Biochemist: An exposed isoleucine sits amid the lysines and arginines on one face of our target, large ribosomal subunit protein uL14 from Methanopyrus kandleri.

The target sequence is: MKAIKAKSPHAALPVGARLVCADNTGARELQIIAVKGYKGVRRRLPNAGIGDMVVCSVKEGTPDMRKEVVNAVIVRQRKEYRRPDGTRVKFEDNAAVIVTPDGAPRGSEIRGPVAKEAAERWPRIGSIASIIV

The starting nanobody is: QVQLVESGGGLVQAGGSLRLSCAASGFTFDPFLMAWYRQAPGKQRELVAAINLGGSTYYADFVKGRFTISRGNAKNTVYLQMNSLSVEDTAVYYCATEREDSYYSPFQYWGQGTQVTVSS

Backbone model:
């Protein structure tokens, strides 16, 4: 069976949240300005979690990257979540990697672990991850 | 005091075009990031397009090449050229701008909005 679900129950990061940029594009810090494909209740702010694609402004980084608006995929989140096998997972930070609109990483390396849910949903991110957990 | 004023909305037939304008005033420097959001009745406000001070642009997937965001010569004005409009584009369109240092709000300043209504 294909995993075709676009959104995870572990969404935890609202619009406005800051993310570490885990790739080597030159961006260091991102802020979420929109969540792609959000299906929340209309009075709640959009939330994102591991494996979701978000639109971000680059808040810190090299001059070429600062002030840019980019797509990114969330690869780590601090909020604990449960996997179907009962395992509980959380990361030390909230992190994302910058991607093209179709999910291809713009960088060539990812620093730190990538959640398996993100790597499974976005195989090109998985292919450049050094550690998948 | 910062103000954003949208204009250019109105009633238009499907397939038609509108050009929205937003003028920002009260800033001590040009706004870094300016954006258009829209909100249809009963729906969440959604990002339509954004443009930074250097002219780099972003468009939501639903735009599909139909809209163009641009900045005016003074950099404190932003435009949204909307072509090939459909009924699904009916909404209040809001101009928004970013100032640095907001903890949880990427856009601190919003206009009052301009209504766009697309009839078939």
């Amino acid at each position: 069976m294909k995993a075709i679900k676009a959104k995870s129950p572990h969404a935890a990061l609202p619009v406005g949240a800051r993310l570490v940029c885990a790739d080597n594009t030159g961006a260091r810090e991102l802020q979420i300005i929109a969540v792609k494909g959000y299906k929340g209740v209309r009075r709640r702010l959009p939330n994102a979690g591991i494996g979701d694609m978000v639109v971000c402004s680059v808040k810190e980084g090299t001059p070429d990257m600062r002030k840019e608006v980019v797509n990114a995929v969330i690869v780590r989140q601090r909020k604990e979540y449960r996997r179907p096998d009962g395992t509980r997972v959380k990361f030390e930070d909230n992190a994302a990697v910058i991607v093209t609109p179709d999910g291809a990483p713009r960088g060539s390396e990812i620093r730190g672990p990538v959640a398996k849910e993100a790597a499974e949903r976005w195989p090109r991110i998985g292919s450049i991850a050094s550690i998948i957990v | 005091q910062v103000q954003l004023v949208e204009s250019g909305g109105g009633l238009v037939q499907a397939g038609g075009s509108l050009r929205l304008s937003c003028a920002a005033s009260g800033f001590t420097f040009d706004p870094f990031l300016m954006a258009w959001y829209r909100q249809a009745p009963g729906k969440q406000r959604e990002l339509v397009a954004a443009i930074n001070l250097g002219g780099s642009t972003y468009y939501a997937d639903f735009v599909k090449g139909r809209f163009t965001i641009s900045r005016g010569n003074a950099k404190n004005t932003v435009y949204l050229q909307m072509n090939s409009l459909s009924v699904e584009d009916t909404a209040v369109y809001y101009c928004a701008t970013e100032r640095e240092d907001s903890y949880y709000s990427p856009f601190q300043y919003w206009g009052q909005g301009t209504q766009v209504t697309v009839s078939s």

How do they meet?

Structural biologist: That is target Ile33, numbering each chain sequentially rather than by an antibody scheme. The binder's framework and CDR3 gather around it, while CDR2 lies against target Lys67, Glu68 and Val69. Every structure and every verdict on binding here comes from prediction, not measurement.

Biochemist: What does F32D+Y58L+P106H do, with a substitution in each CDR?

Structural biologist: It ranks far lower than the start. Originally, binder Phe32 rests on target Lys67, Tyr58 on target Val55 and Val69, and Pro106 on target Val15, Gly16 and Ile33. The mutant has no reliable pose, so I cannot apportion blame.

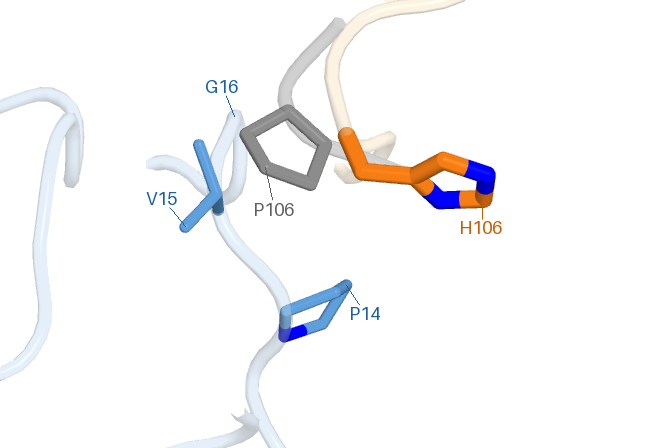
P106H near target Pro14, Val15 and Gly16, with the old binder overlaid on the new pose, the old side chain gray, the new orange and target residues blue. In every panel, a dashed line is a polar contact in that particular model; the text follows the consensus of the predictions, so the two can differ.

Biochemist: And F32Y+Y58K+P106W, at the same positions?

Structural biologist: The predicted effect is strongly negative, and the placement uncertain. Lysine may cover the target's valines less well than a ring does, but the other substitutions could matter as much.

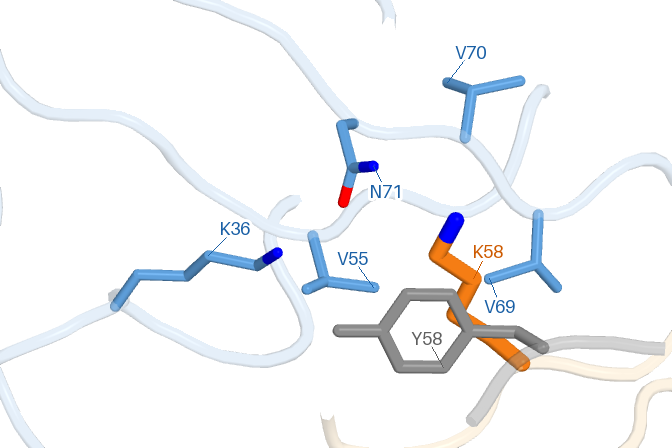
Y58K with target Lys36, Val55, Val69 and Asn71.

Biochemist: What about F107W alone, in CDR3?

Structural biologist: The modelled interface deteriorates. Phenylalanine lies against target Ile33, whereas tryptophan finds no lasting partner, perhaps because it is too bulky. Hydrogen bonds come and go elsewhere, and binder Leu47 leaves target Ala34.

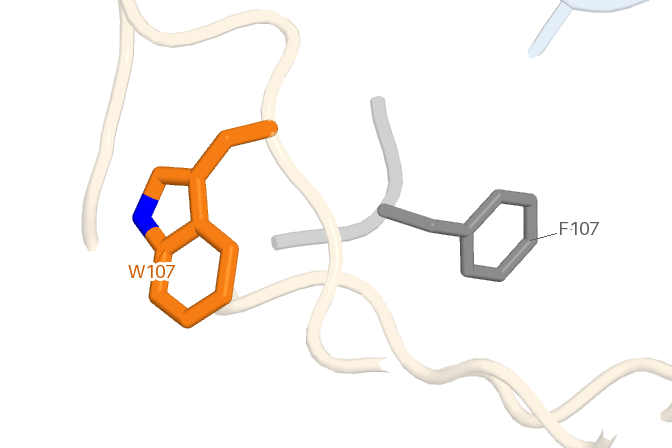
F107W, overlaid on the new pose, with no target residue close enough to draw.

Biochemist: How does nearby S105P fare?

Structural biologist: It ranks about level with the start, which remains the current lead. Serine only grazes target Gln31, and proline makes no consistent contact. Some packing is lost elsewhere at little apparent cost.

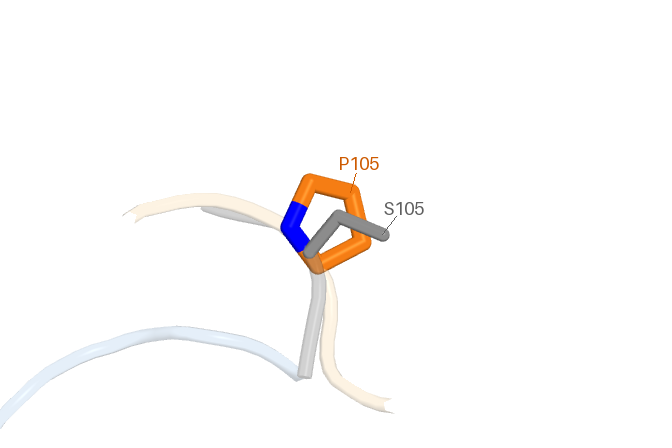
S105P, with no target residue in drawing range.

Biochemist: And S102Y, in the same loop?

Structural biologist: It ranks lower. Binder Ser102 hydrogen-bonds to target Arg18 through its backbone, which tyrosine could in principle also do. With no dependable pose, the contacts leave this unexplained.

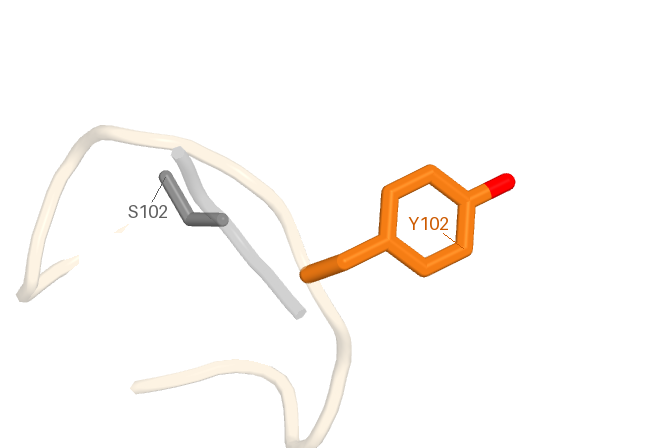
S102Y, overlaid on the new pose, with no target residue nearby.

Biochemist: What happens with N52K, in CDR2?

Structural biologist: The modelled interface improves, making this the current lead. Asparagine hydrogen-bonds to target Glu68 and the Lys67 backbone. Lysine stretches along target Lys67, Glu68 and Val69, bonding to Ser57 and the backbones of Val58, Arg66 and Glu68. Its length probably delivers a positive charge into a cluster of oxygen atoms.

Nearby, binder Ser56 trades target Glu68 for the Lys67 backbone, and binder Tyr58 gains a hydrogen bond to target Asn71.

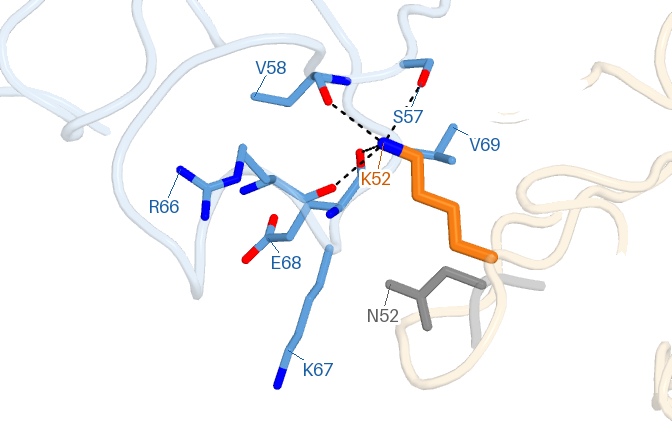
N52K with target Ser57, Val58 and Arg66 through Val69.

Biochemist: On that background, what of K52D+Y58K+E100W+Y103D?

Structural biologist: It ranks far lower and cannot be placed with confidence. Aspartate would plausibly repel the oxygens that welcome binder Lys52. However, the mutant also removes the rings covering target Val55, Val69 and Arg18, and alters binder Glu100, so the causes are entangled.

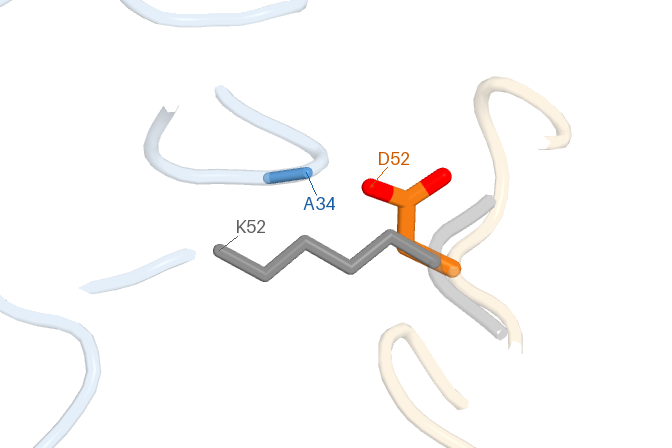
K52D, overlaid on the new pose, with target Ala34.

Biochemist: How about F32D+S56N+E98D+R99S?

Structural biologist: The predicted effect is slightly positive, and all four substitutions enter the current lead. Binder Phe32, by now only brushing target Arg66, becomes an aspartate that forms a salt bridge with target Lys59. Binder Asp98 keeps glutamate's bridge to that same lysine.

Binder Asn56 leans on target Lys67 in place of serine's backbone bonds, and binder position 99 stays uninvolved. Better charge pairing may explain the gain, but no substitution is isolated.

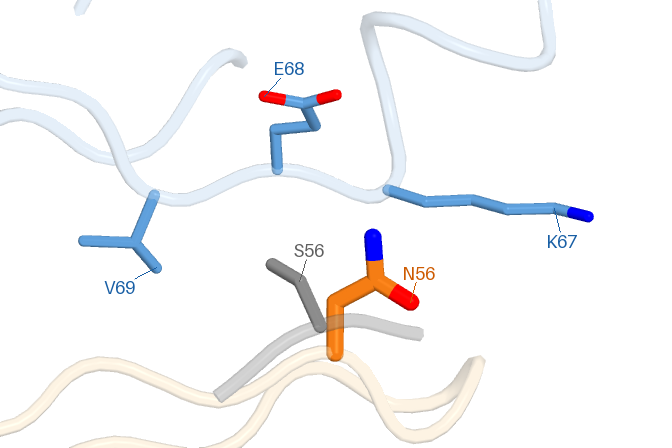
S56N with target Lys67, Glu68 and Val69.

Biochemist: What does K52A+S102G+Y103P do?

Structural biologist: The modelled interface deteriorates sharply, and the pose shifts. Alanine cannot make lysine's side-chain hydrogen bonds. Binder Pro103 exchanges tyrosine's packing on target Arg18 for a backbone bond with Ala17, while binder position 102 remains marginal.

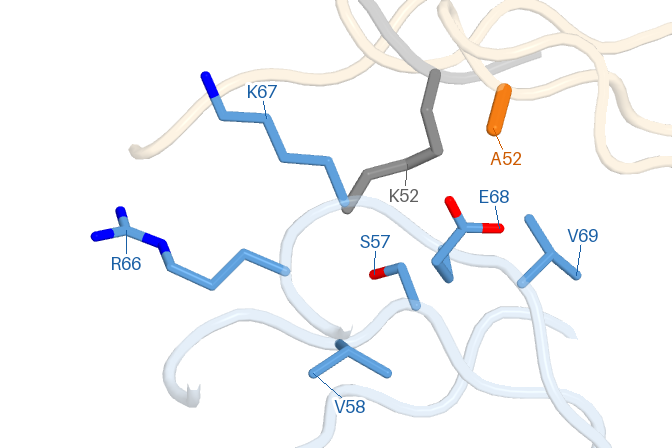
K52A in the triple mutant, with target Ser57, Val58 and Arg66 through Val69.

Biochemist: And K52A by itself?

Structural biologist: It also ranks far lower, so this substitution suffices for a large loss. Alanine merely skims target Lys67, leaving Ser57 and the backbone oxygens without their lysine. The disturbance spreads: binder Asp32 switches from target Lys59 to Lys67, and binder Leu33 moves from target Ile33 to Val69.

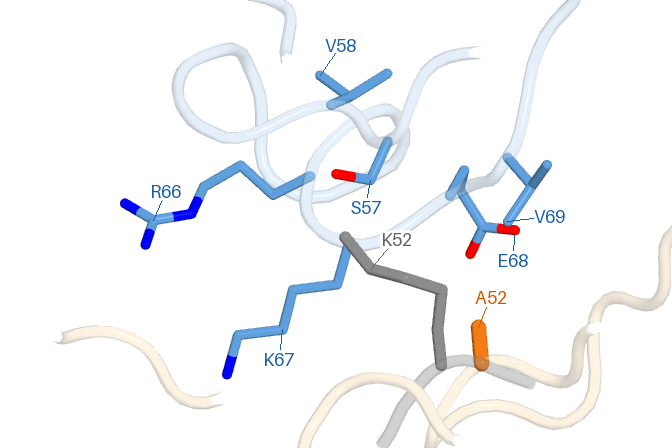
K52A with target Ser57, Val58 and Arg66 through Val69.

Biochemist: What about D98Y, in CDR3?

Structural biologist: The predicted effect is negative. Tyrosine gives up the salt bridge to target Lys59 and settles against Val15, Gly16 and Ile33, bonding to the Ile33 backbone. The pose moves, and binder Phe107 loses target Ile33. The new contacts apparently fail to repay those sacrificed.

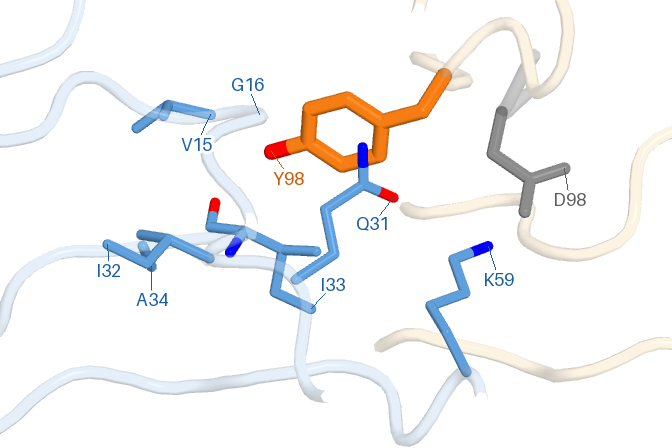
D98Y with target Val15, Gly16, Ile33 and Lys59.

Biochemist: And K52A+N56E+Y58D+D98M?

Structural biologist: It ranks far lower, with no trustworthy pose. K52A could account for that, though the binder residues meeting target Lys67, Val55 and Lys59 change too.

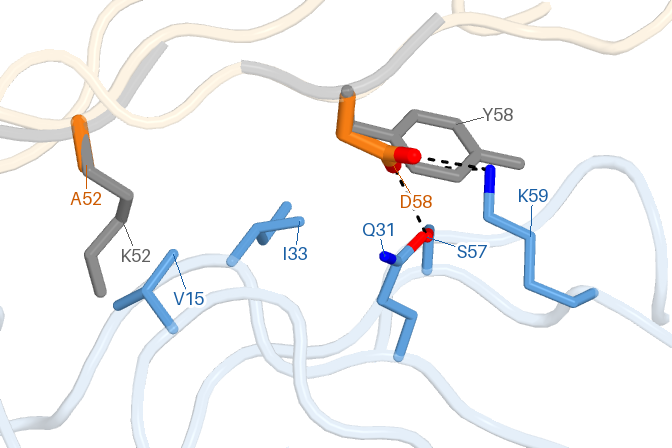
K52A and Y58D, overlaid on the new pose, with target Val15, Gln31, Ile33, Ser57 and Lys59.

Biochemist: How does F29S+L53I+Y104F compare?

Structural biologist: It ranks slightly higher and becomes the current lead. Binder Tyr104 only grazes target Val15 and Gly16, and none of the new residues, one per CDR, holds a contact. Binder framework Arg45 gains packing against target Leu45, but the contacts offer no direct explanation.

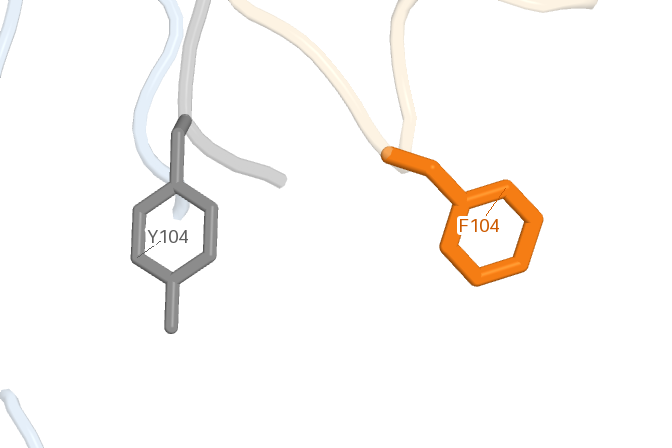
Y104F, overlaid on the new pose, with no target residue in range.

Biochemist: What does E100L do in CDR3?

Structural biologist: The modelled interface deteriorates greatly, and the pose becomes uncertain. Binder Glu100 has no stable target partner, so contacts do not explain it. An effect on loop shape or overall charge is conceivable.

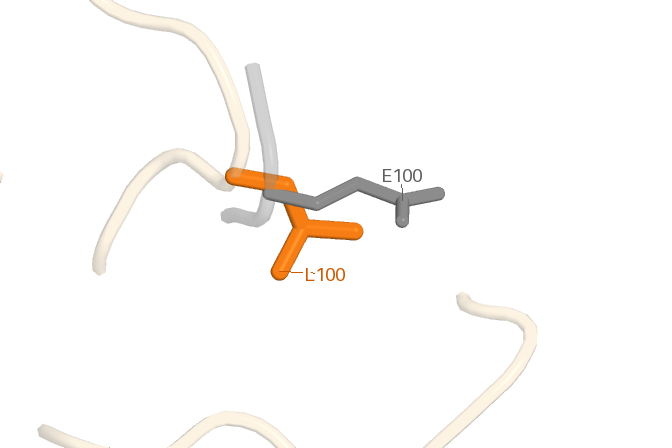
E100L, overlaid on the new pose, with no target residue nearby.

Biochemist: And K52A on the current lead?

Structural biologist: The predicted effect is again strongly negative. Alanine touches target Glu68 in a shifted pose, but the bonds to target Ser57, Val58 and Arg66 disappear. Binder Asp32 again abandons target Lys59 for Lys67, suggesting that binder Lys52 holds neighbouring loops in register.

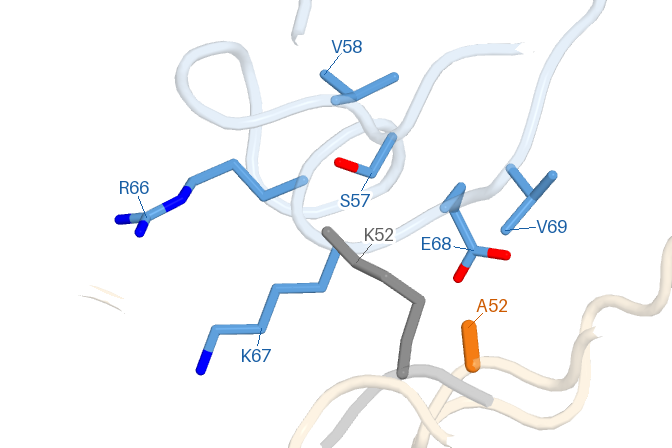
K52A beside target Ser57, Val58 and Arg66 through Val69.

Biochemist: What about K52S+D98S+Y103P?

Structural biologist: It ranks far lower, and the binder shifts. Its Ser52 hydrogen-bonds to target Glu68, Ser98 keeps only a hydrogen bond to target Lys59, and Pro103 scarcely reaches target Arg18. Short neutral groups seem poor stand-ins for the charges, although proline may contribute.

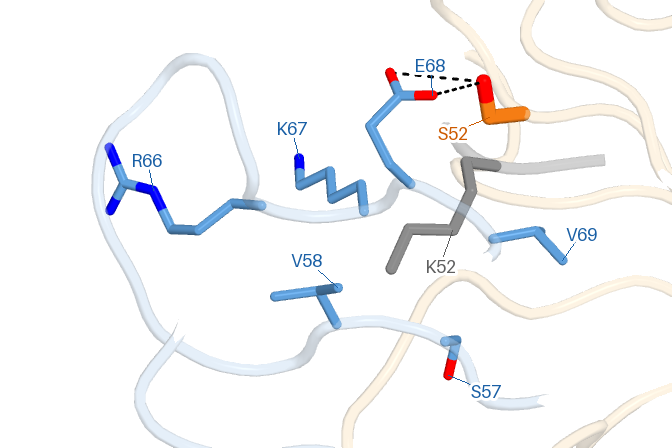
K52S with target Ser57, Val58 and Arg66 through Val69.

Biochemist: And S29Y+K52A+Y103P+P106I?

Structural biologist: The modelled interface deteriorates severely, in a displaced pose. Lysine's hydrogen bonds vanish, as does tyrosine's packing on target Arg18. Binder Tyr29 finds no partner, and Ile106 only brushes target Gln31. K52A alone could explain the drop.

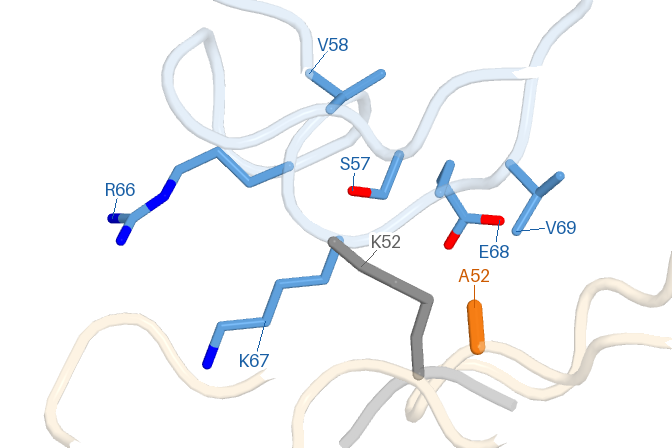
K52A in the quadruple mutant, with target Ser57, Val58 and Arg66 through Val69.

Biochemist: How does K52H fare?

Structural biologist: It ranks far lower, without a convincing pose. Histidine is shorter, stiffer and mostly neutral, so it probably cannot reproduce lysine's bonds to target Ser57 and the surrounding backbone.

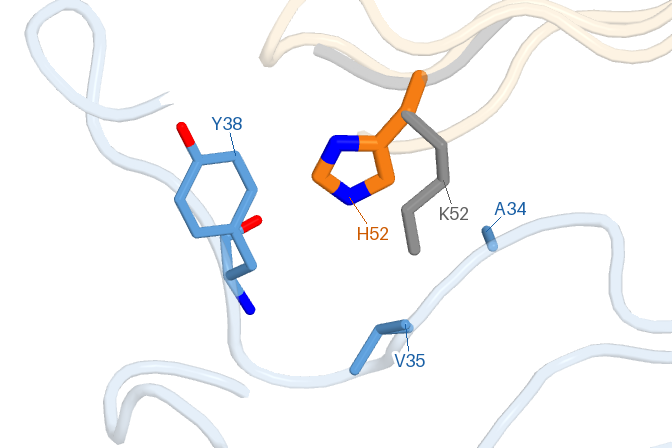
K52H, overlaid on the new pose, with target Ala34, Val35 and Tyr38.

Biochemist: Which design comes out best overall?

Structural biologist: The one carrying F29S+F32D+N52K+L53I+S56N+E98D+R99S+Y104F. It ranks far higher than the start, though its predicted interface is only moderately confident.

Its sequence is: QVQLVESGGGLVQAGGSLRLSCAASGFTSDPDLMAWYRQAPGKQRELVAAIKIGGNTYYADFVKGRFTISRGNAKNTVYLQMNSLSVEDTAVYYCATDSEDSYFSPFQYWGQGTQVTVSS

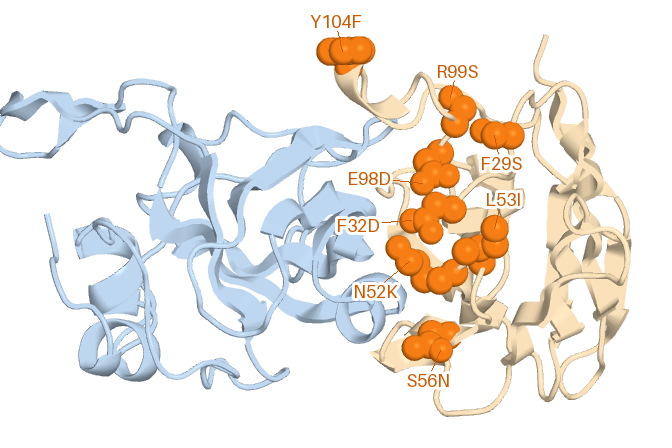
The final complex, with the target pale blue, the binder pale orange and side chains that differ from the start as orange spheres.

Biochemist: So what does this target want from a binder?

Structural biologist: Above all, the predictions favor lysine at binder position 52, reaching target Ser57 and the Val58 and Arg66 backbones. They also favor an acid at binder position 98 beside target Lys59 and, less certainly, another at 32.

Packing completes the modelled interface. Binder Leu33, Leu47 and Phe107 surround target Ile33, and binder Tyr37, Arg45 and Trp110 meet target Leu45. Binder Tyr58 covers target Val55 and Val69, and Tyr103 lies on target Arg18, though the case for those two rings rests on combined substitutions.

In the binder, the predictions argue against shortening or neutralizing Lys52, putting tyrosine at 98 or 102, enlarging Phe107 to tryptophan, or replacing Glu100 with leucine, even though that glutamate has no lasting contact with the target.